# Shaping a minibinder against a bacterial acyl-CoA thioesterase

The starting design is a 70-residue minibinder that lays its first strand alongside a strand of a bacterial acyl-CoA thioesterase, with a helix resting on the neighbouring surface. Every structure and binding effect here is a computational prediction; nothing has been measured.

Target sequence: MFRHQHRVSYAECTVGNHIYHSRYLDLLEAARGEFLRSLGTTVLELQERDCIFPVVEARLRYKAPARYDDLLTIEVWPTLVEKVRVNFGHRILNQNGKLILEAETFHVCTGIDEKPKRVPEELAAKIQPHLQSSLFS

Starting binder: SNSDFYVVIRFYPGKSKSNKSFSRFFLEITVSPEGGDDEEDDRKKRQIAEELFEYFPFKNPFFRRFFFRN

The two are predicted to dock like this:
Amino acid sequence: MFRHQHRVSYAECTVGNHIYHSRYLDLLEAARGEFLRSLGTTVLELQERDCIFPVVEARLRYKAPARYDDLLTIEVWPTLVEKVRVNFGHRILNQNGKLILEAETFHVCTGIDEKPKRVPEELAAKIQPHLQSSLFS
Amino acid sequence: SNSDFYVVIRFYPGKSKSNKSFSRFFLEITVSPEGGDDEEDDRKKRQIAEELFEYFPFKNPFFRRFFFRN
Repeated sequence: MFRHQHRVSYAECTVGNHIYHSRYLDLLEAARGEFLRSLGTTVLELQERDCIFPVVEARLRYKAPARYDDLLTIEVWPTLVEKVRVNFGHRILNQNGKLILEAETFHVCTGIDEKPKRVPEELAAKIQPHLQSSLFS
Repeated sequence: SNSDFYVVIRFYPGKSKSNKSFSRFFLEITVSPEGGDDEEDDRKKRQIAEELFEYFPFKNPFFRRFFFRN
């Protein structure tokens, strides 16, 4: 299981001392980027080859708030890799092992013009061994 | 009690009524509290939706086109 750690800063929190619900989307994106890096590539390298992965759908369960100075562990795994589609599951735990968030993101591989194109075969082959079950099915 | 809030966020390309349609993306956000029906759950539901809508700018179709990548 790939894991990425993030310490919650004040910039991410509301006046009520909990992270903005939308900020989790940025955390998930960063963790997916680190997952790709662990496979030997980066979002930037893929983009330079005219390959990006826009999110067309996200499904989230907000289980508990995260707060300033929490150390979050963000787990990321692929749930699907097909010709033009890639999906990721995510789970966020706090420093006490409490479940904060579950999420799945649904992506289409496109060029910069956002027209669908095939997932690079070498990338698909690197993703395939890490496939695990979907969170919401 | 169950305090879960299930959220679905979808993006689709929009079409105008003209044949030259690529005028905007539609952003759809659905928030569903699970288990609770009290006033606090309704307030949290609205707060989640408002925060998500503010995250995705509505007035610039090119910004929406490039915003939720990777």

Binder Phe5, Val7, Ile9 and Phe11 form backbone hydrogen bonds with target Tyr62, Leu60, Ala58 and Val56, respectively. The binder's helix covers target His21, Ser22, Leu25 and Asp26, while its tail reaches target Ile52 and Val55.

All swaps are in the binder. Each variant is built on the reference, the best design so far, and its swaps carry forward only if it becomes the new reference.

## 1. V7I and F25L

If the reference acquires V7I and F25L, which way does binding move?

Prediction: Sharply downward, most likely. Binder Val7 packs against target Leu60 and Tyr62, whereas binder Phe25 only grazes target Glu114. The variant has no reliable bound arrangement. Isoleucine's extra carbon may crowd the paired strands, though neither swap is tested alone.

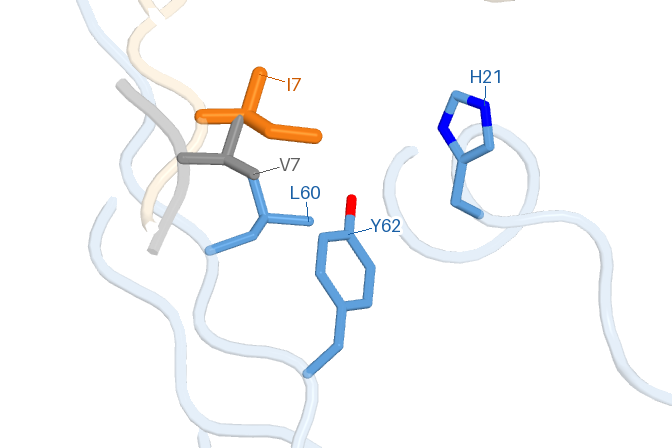
V7I beside target His21, Leu60 and Tyr62, with the old side chain gray, the new one orange and target residues blue. Only one of the repeated predictions is pictured each time, with dashes for its possible hydrogen bonds; the text counts only contacts that most of the models share.

## 2. V7A and R69W

Is the V7A, R69W variant expected to keep, gain or lose binding?

Prediction: Likely to gain, and it becomes the reference. Binder Ala7 gives up side-chain packing but keeps its backbone bond. Binder Arg69 touched target Ile52; the tryptophan instead lies against target Leu25, Glu29, Val55 and Ala58 and hydrogen-bonds to the target backbone. Covering this largely nonpolar patch plausibly helps, although either swap could contribute.

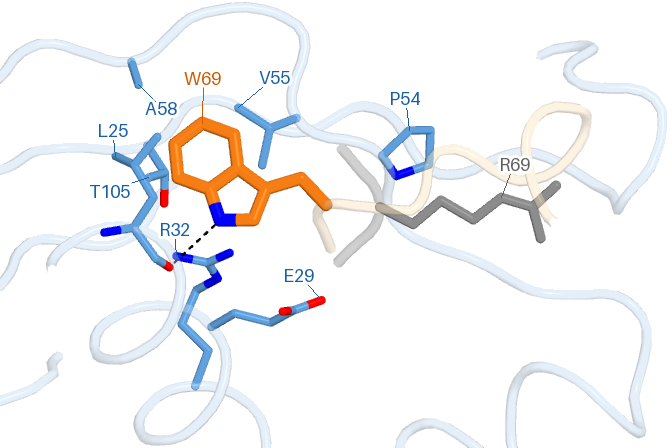
R69W among target Leu25, Glu29, Arg32, Val55 and Ala58.

## 3. Y6I, W69V and N70H

How does the Y6I, W69V, N70H variant stack up against the reference?

Prediction: Behind it. The binder shifts, and its residue 6 trades target Arg59 and Phe136 for Arg61. Binder Val69 and His70 make no lasting contact, so the tryptophan's packing and both positions' hydrogen bonds disappear. A loosened tail is a reasonable explanation.

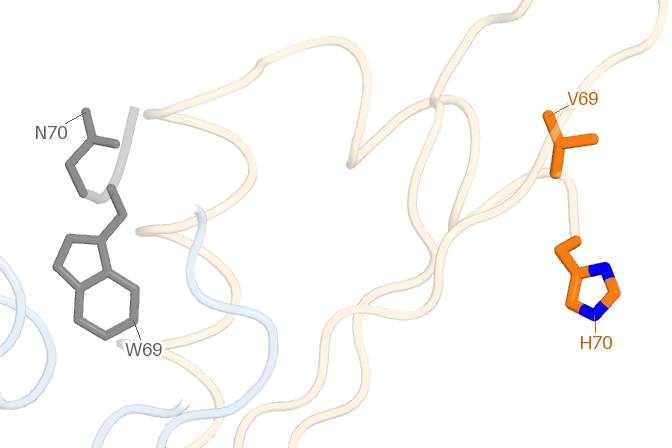
W69V and N70H, with the old binder laid onto the new pose and no target residue near enough to draw.

## 4. F5M, F11H and K59S

Suppose the reference takes on F5M, F11H and K59S: where does binding go?

Prediction: Far downward, most likely. Binder Phe5 and Phe11 brace the strand's ends against target Tyr62 and Val56, and binder Lys59 forms a salt bridge with target Asp26. Replacing both hydrophobic rings and the charge leaves no convincing pose, and we cannot tell which loss matters most.

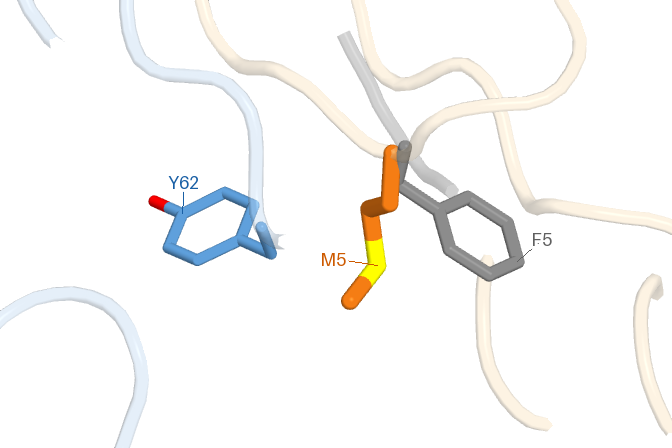
F5M beside target Tyr62.

## 5. A7P, R24S and F66Y

Should we expect A7P, R24S and F66Y to preserve, strengthen or weaken binding?

Prediction: Likely to weaken it greatly. The variant cannot be placed with confidence. In the reference, binder Ala7 bonds to target Leu60, binder Phe66 touches target Ile112, and binder Arg24 has no steady partner. Proline lacks the backbone NH used in strand pairing, making it the leading suspect.

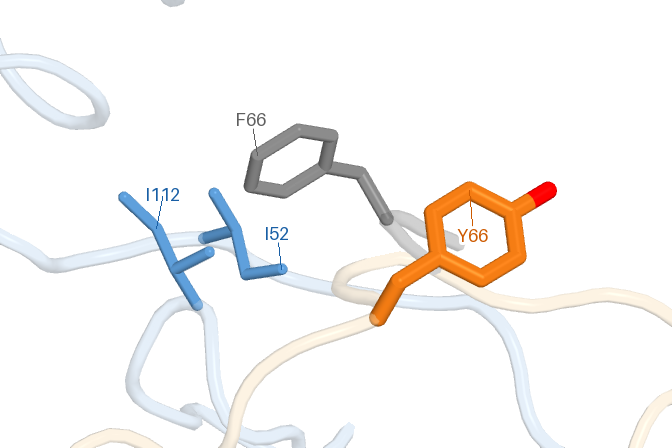
F66Y near target Ile52 and Ile112, with the variant laid onto the earlier pose.

## 6. Q47S and W69V

Where does the Q47S, W69V variant stand against the reference?

Prediction: Behind it. Binder Gln47 only brushed target His18, so serine gives up little. Binder Val69 again loses the tryptophan's contacts around target Leu25 and Val55, which suggests that valine is too short to fill that site.

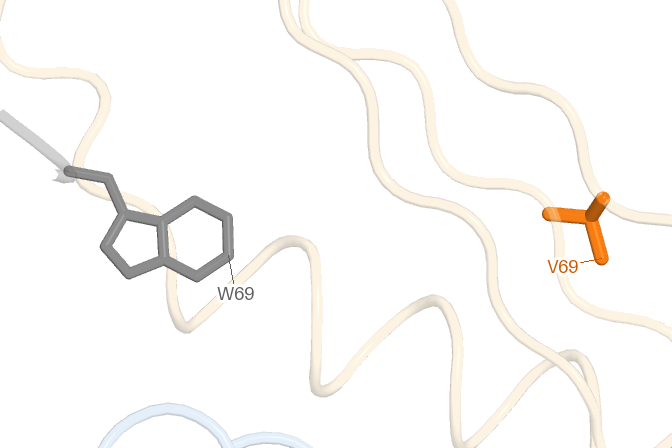
W69V, with the old binder laid onto the new pose and no target residue within drawing range.

## 7. E51Y and W69M

If the reference gains E51Y and W69M, in which direction does binding move?

Prediction: Steeply downward, most likely. No dependable pose emerges. Binder Glu51 hydrogen-bonded to the side chain and backbone of target His21, a geometry that bulky tyrosine may not reproduce. Methionine also lacks the broad ring and NH donor of binder Trp69, so both swaps may cost something.

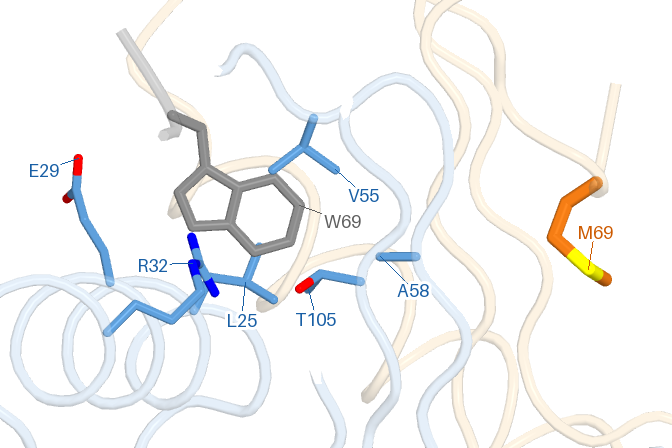
W69M near target Leu25, Glu29, Val55 and Ala58, with the variant laid onto the earlier pose.

## 8. F11I and P33V

Would the F11I, P33V variant keep, gain or lose binding?

Prediction: Likely to gain, and it becomes the reference. Binder Ile11 retains the backbone bond and packing with target Val56, while binder position 33 has no steady target contact before or after. Both new residues favor strands, so a better-formed binder sheet is a possible cause; the contacts alone do not settle it.

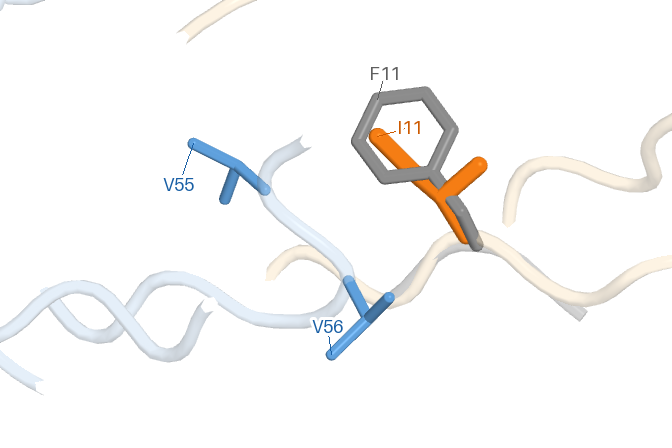
F11I beside target Val55 and Val56.

## 9. K44R, K59E and F67A

How does the K44R, K59E, F67A variant compare with the reference?

Prediction: Roughly level, so the reference stays. Binder residue 44 loses a faint touch on target His21, and binder Ala67 merely skims the surface around target Glu29. Binder Lys59 has no steady salt bridge in this reference, which may explain why reversing its charge is tolerated.

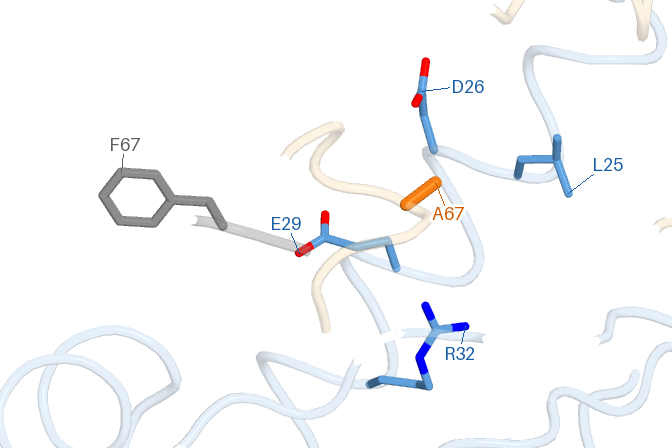
F67A near target Leu25, Asp26, Glu29 and Arg32, with the old binder laid onto the new pose.

## 10. F5L, R10K and R65Q

Give the reference F5L, R10K and R65Q: which way does binding go?

Prediction: Downward, most likely. The pose shifts, though binder Leu5 still holds target Tyr62. Binder Lys10 touches target Glu57 without arginine's salt bridge, and binder residue 65 loses only glancing contacts. Arginine's longer, forked side chain may reach that carboxylate better.

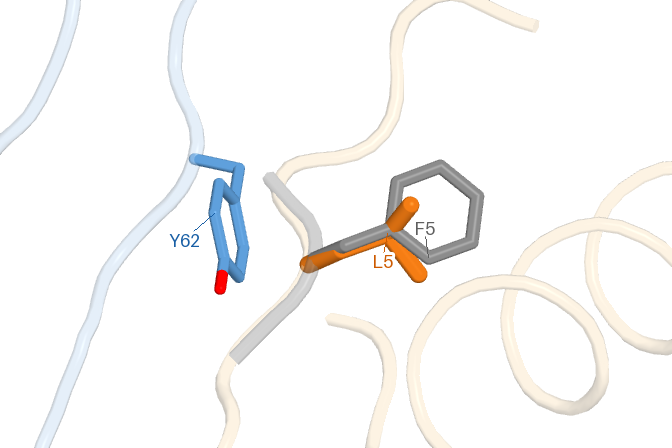
F5L beside target Tyr62.

## 11. D4T and I9V

Is binding expected to hold, rise or fall with D4T and I9V?

Prediction: Likely to hold, leaving the reference unchanged. Binder Thr4 gives up the salt bridge to target Lys63 but rests against both Lys63 and Arg61. Binder Val9 keeps its backbone bond to target Ala58 while losing packing there and on target Leu25. The gains and losses may cancel.

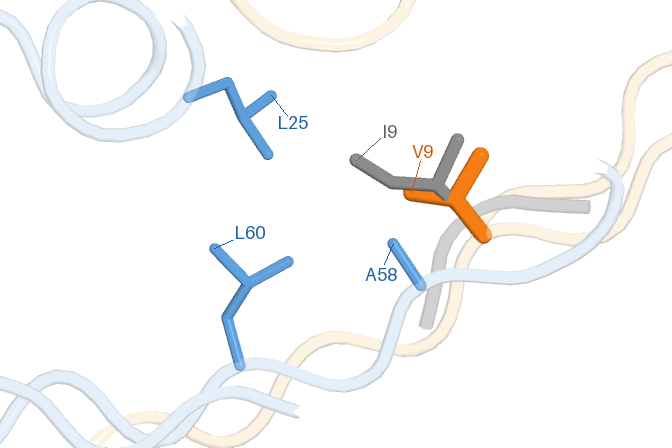
I9V near target Leu25, Ala58 and Leu60.

## 12. I9F, I48V and F56M

How does the I9F, I48V, F56M variant measure up to the reference?

Prediction: Far behind it. Binder Ile9 and Phe56 both met target Leu25, and binder Ile48 met target His21 and Tyr62. With this hydrophobic cluster reshaped, no trustworthy pose remains. Phenylalanine may overfill the space beside the strand while the helix swaps leave gaps.

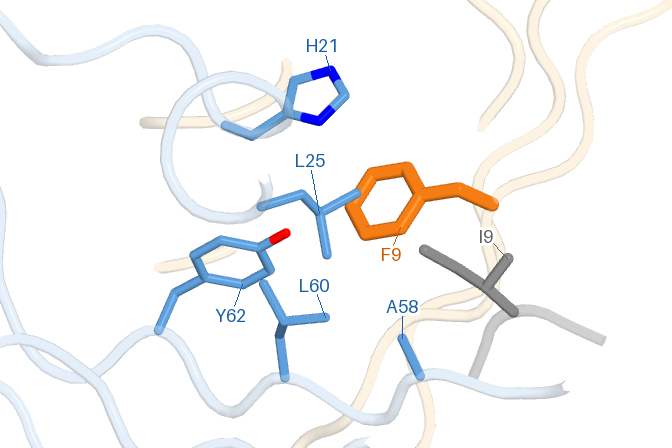
I9F among target His21, Leu25, Ala58, Leu60 and Tyr62.

## 13. D4T, I9V and K45A

If the reference acquires D4T, I9V and K45A, where does binding head?

Prediction: Upward, most likely, and this becomes the reference. Binder Thr4 and Val9 behave as in variant 11, so K45A makes the difference in this setting. Yet binder position 45 has no steady target contact either way. Alanine may stabilize the helix: binder Glu51 now packs against target His21, and binder Pro61 against target Pro54.

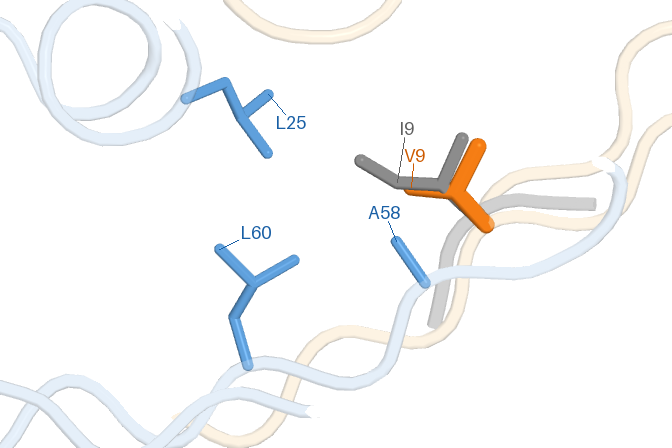
I9V beside target Leu25, Ala58 and Leu60.

## 14. A7P, F25Y and F68E

Do we expect the A7P, F25Y, F68E variant to keep, gain or lose binding?

Prediction: Likely to lose a great deal. Binder Pro7 retains a backbone bond to target Leu60 and adds packing on target Tyr62, while contacts at binder positions 25 and 68 remain faint or absent. Elsewhere, binder Tyr6 leaves target Arg59, and binder Glu34 loses its salt bridge to target Arg61. Proline may strain the strand, but the contacts only partly explain so large a drop.

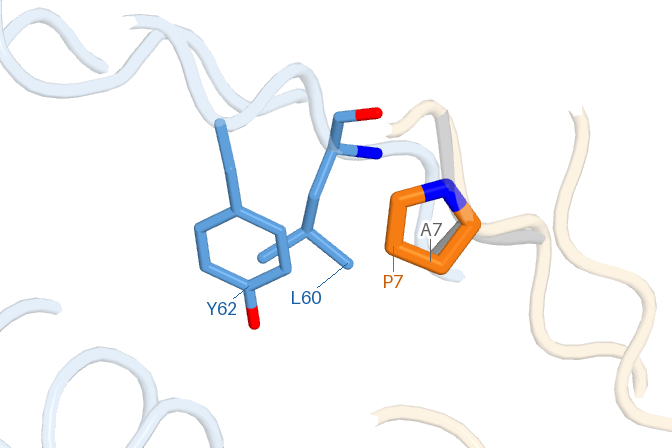
A7P beside target Leu60 and Tyr62.

## 15. R10H and I11D

How does the R10H, I11D variant fare against the reference?

Prediction: Far behind it, with no credible docked pose. Histidine, shorter and mostly neutral, is a poor substitute for binder Arg10 opposite target Glu57. Aspartate puts a charge where binder Ile11 met nonpolar target Val56. Either change could undo this end of the strand.

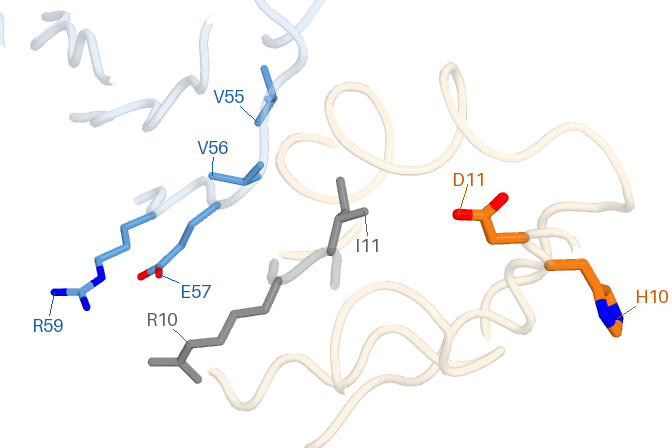
R10H and I11D near target Val55, Val56, Glu57 and Arg59, with the variant laid onto the earlier pose.

## 16. I11V and F66L

Suppose I11V and F66L enter the reference: which way does binding move?

Prediction: Downward, most likely. Binder Val11 keeps its contacts with target Val56, and binder residue 66 remains without a steady partner. However, binder Pro61 and Phe62 both release target Pro54, so the cost may arise indirectly through that loop.

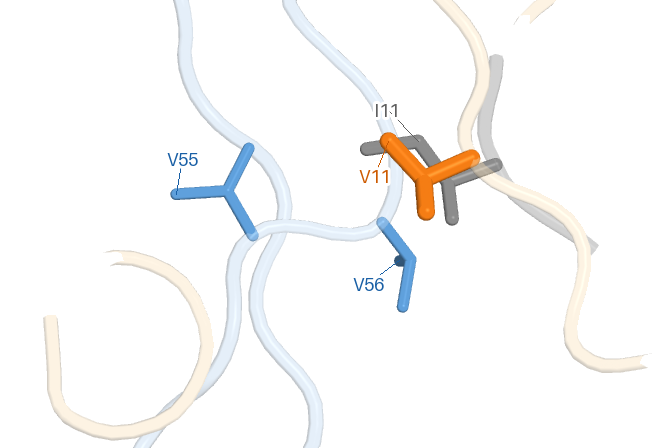
I11V beside target Val55 and Val56.

## 17. F22K, Q47E and F58R

Should the F22K, Q47E, F58R variant keep, gain or lose binding?

Prediction: Likely to gain, and it becomes the reference. Binder Glu47 settles against target His21, where glutamine had no steady contact. Binder positions 22 and 58 remain off the interface, where charged residues may suit the solvent better than phenylalanines do. No single swap can be credited.

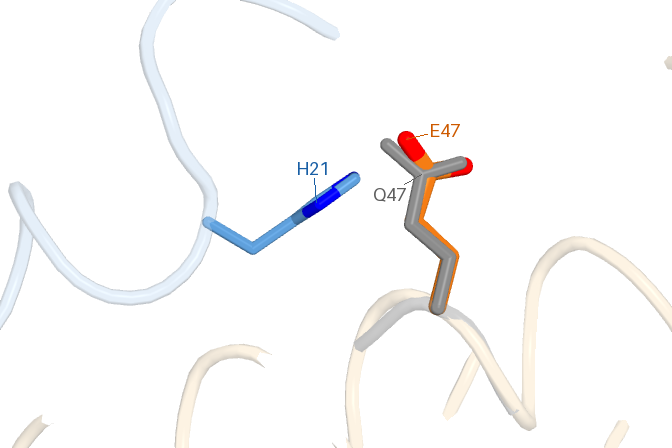
Q47E beside target His21.

## What this target wants

Variant 17 is the best design overall, predicted to be far better than the start and to have a confidently modelled interface. It carries D4T, V7A, I9V, F11I, F22K, P33V, K45A, Q47E, F58R and R69W.

Final binder: SNSTFYAVVRIYPGKSKSNKSKSRFFLEITVSVEGGDDEEDDRKAREIAEELFEYFPRKNPFFRRFFFWN

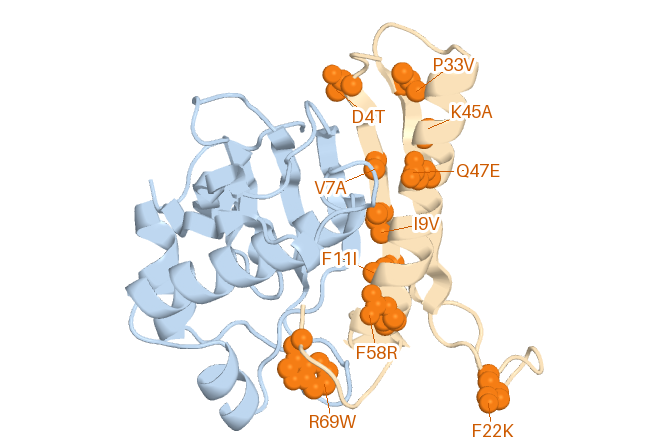
The whole final complex, with the target pale blue, the binder pale orange and side chains that differ from the start as orange spheres.

The predictions favor a regular strand whose positions 5, 7, 9 and 11 pair with target Tyr62, Leu60, Ala58 and Val56. On the binder, the favored combination is hydrophobic Phe5, small Ala7, valine or isoleucine at 9, and Ile11, with Arg10 bridging to target Glu57.

Along the binder's helix, they favor nonpolar Ile48 and Phe56 over target His21 and Leu25, with binder Glu51 and Tyr55 hydrogen-bonding to target His21 and Asp26. Binder Pro61 and Phe62 add packing on target Pro54. Tryptophan is favored at binder position 69, since every variant replacing it falls behind, although those carry other swaps too and Trp69 is not among the final model's steady contacts.

The predictions argue against proline or added bulk at binder position 7, a large ring at 9, loss of arginine at 10, and an acid at 11. Each of these warnings is an inference from swaps made in combination.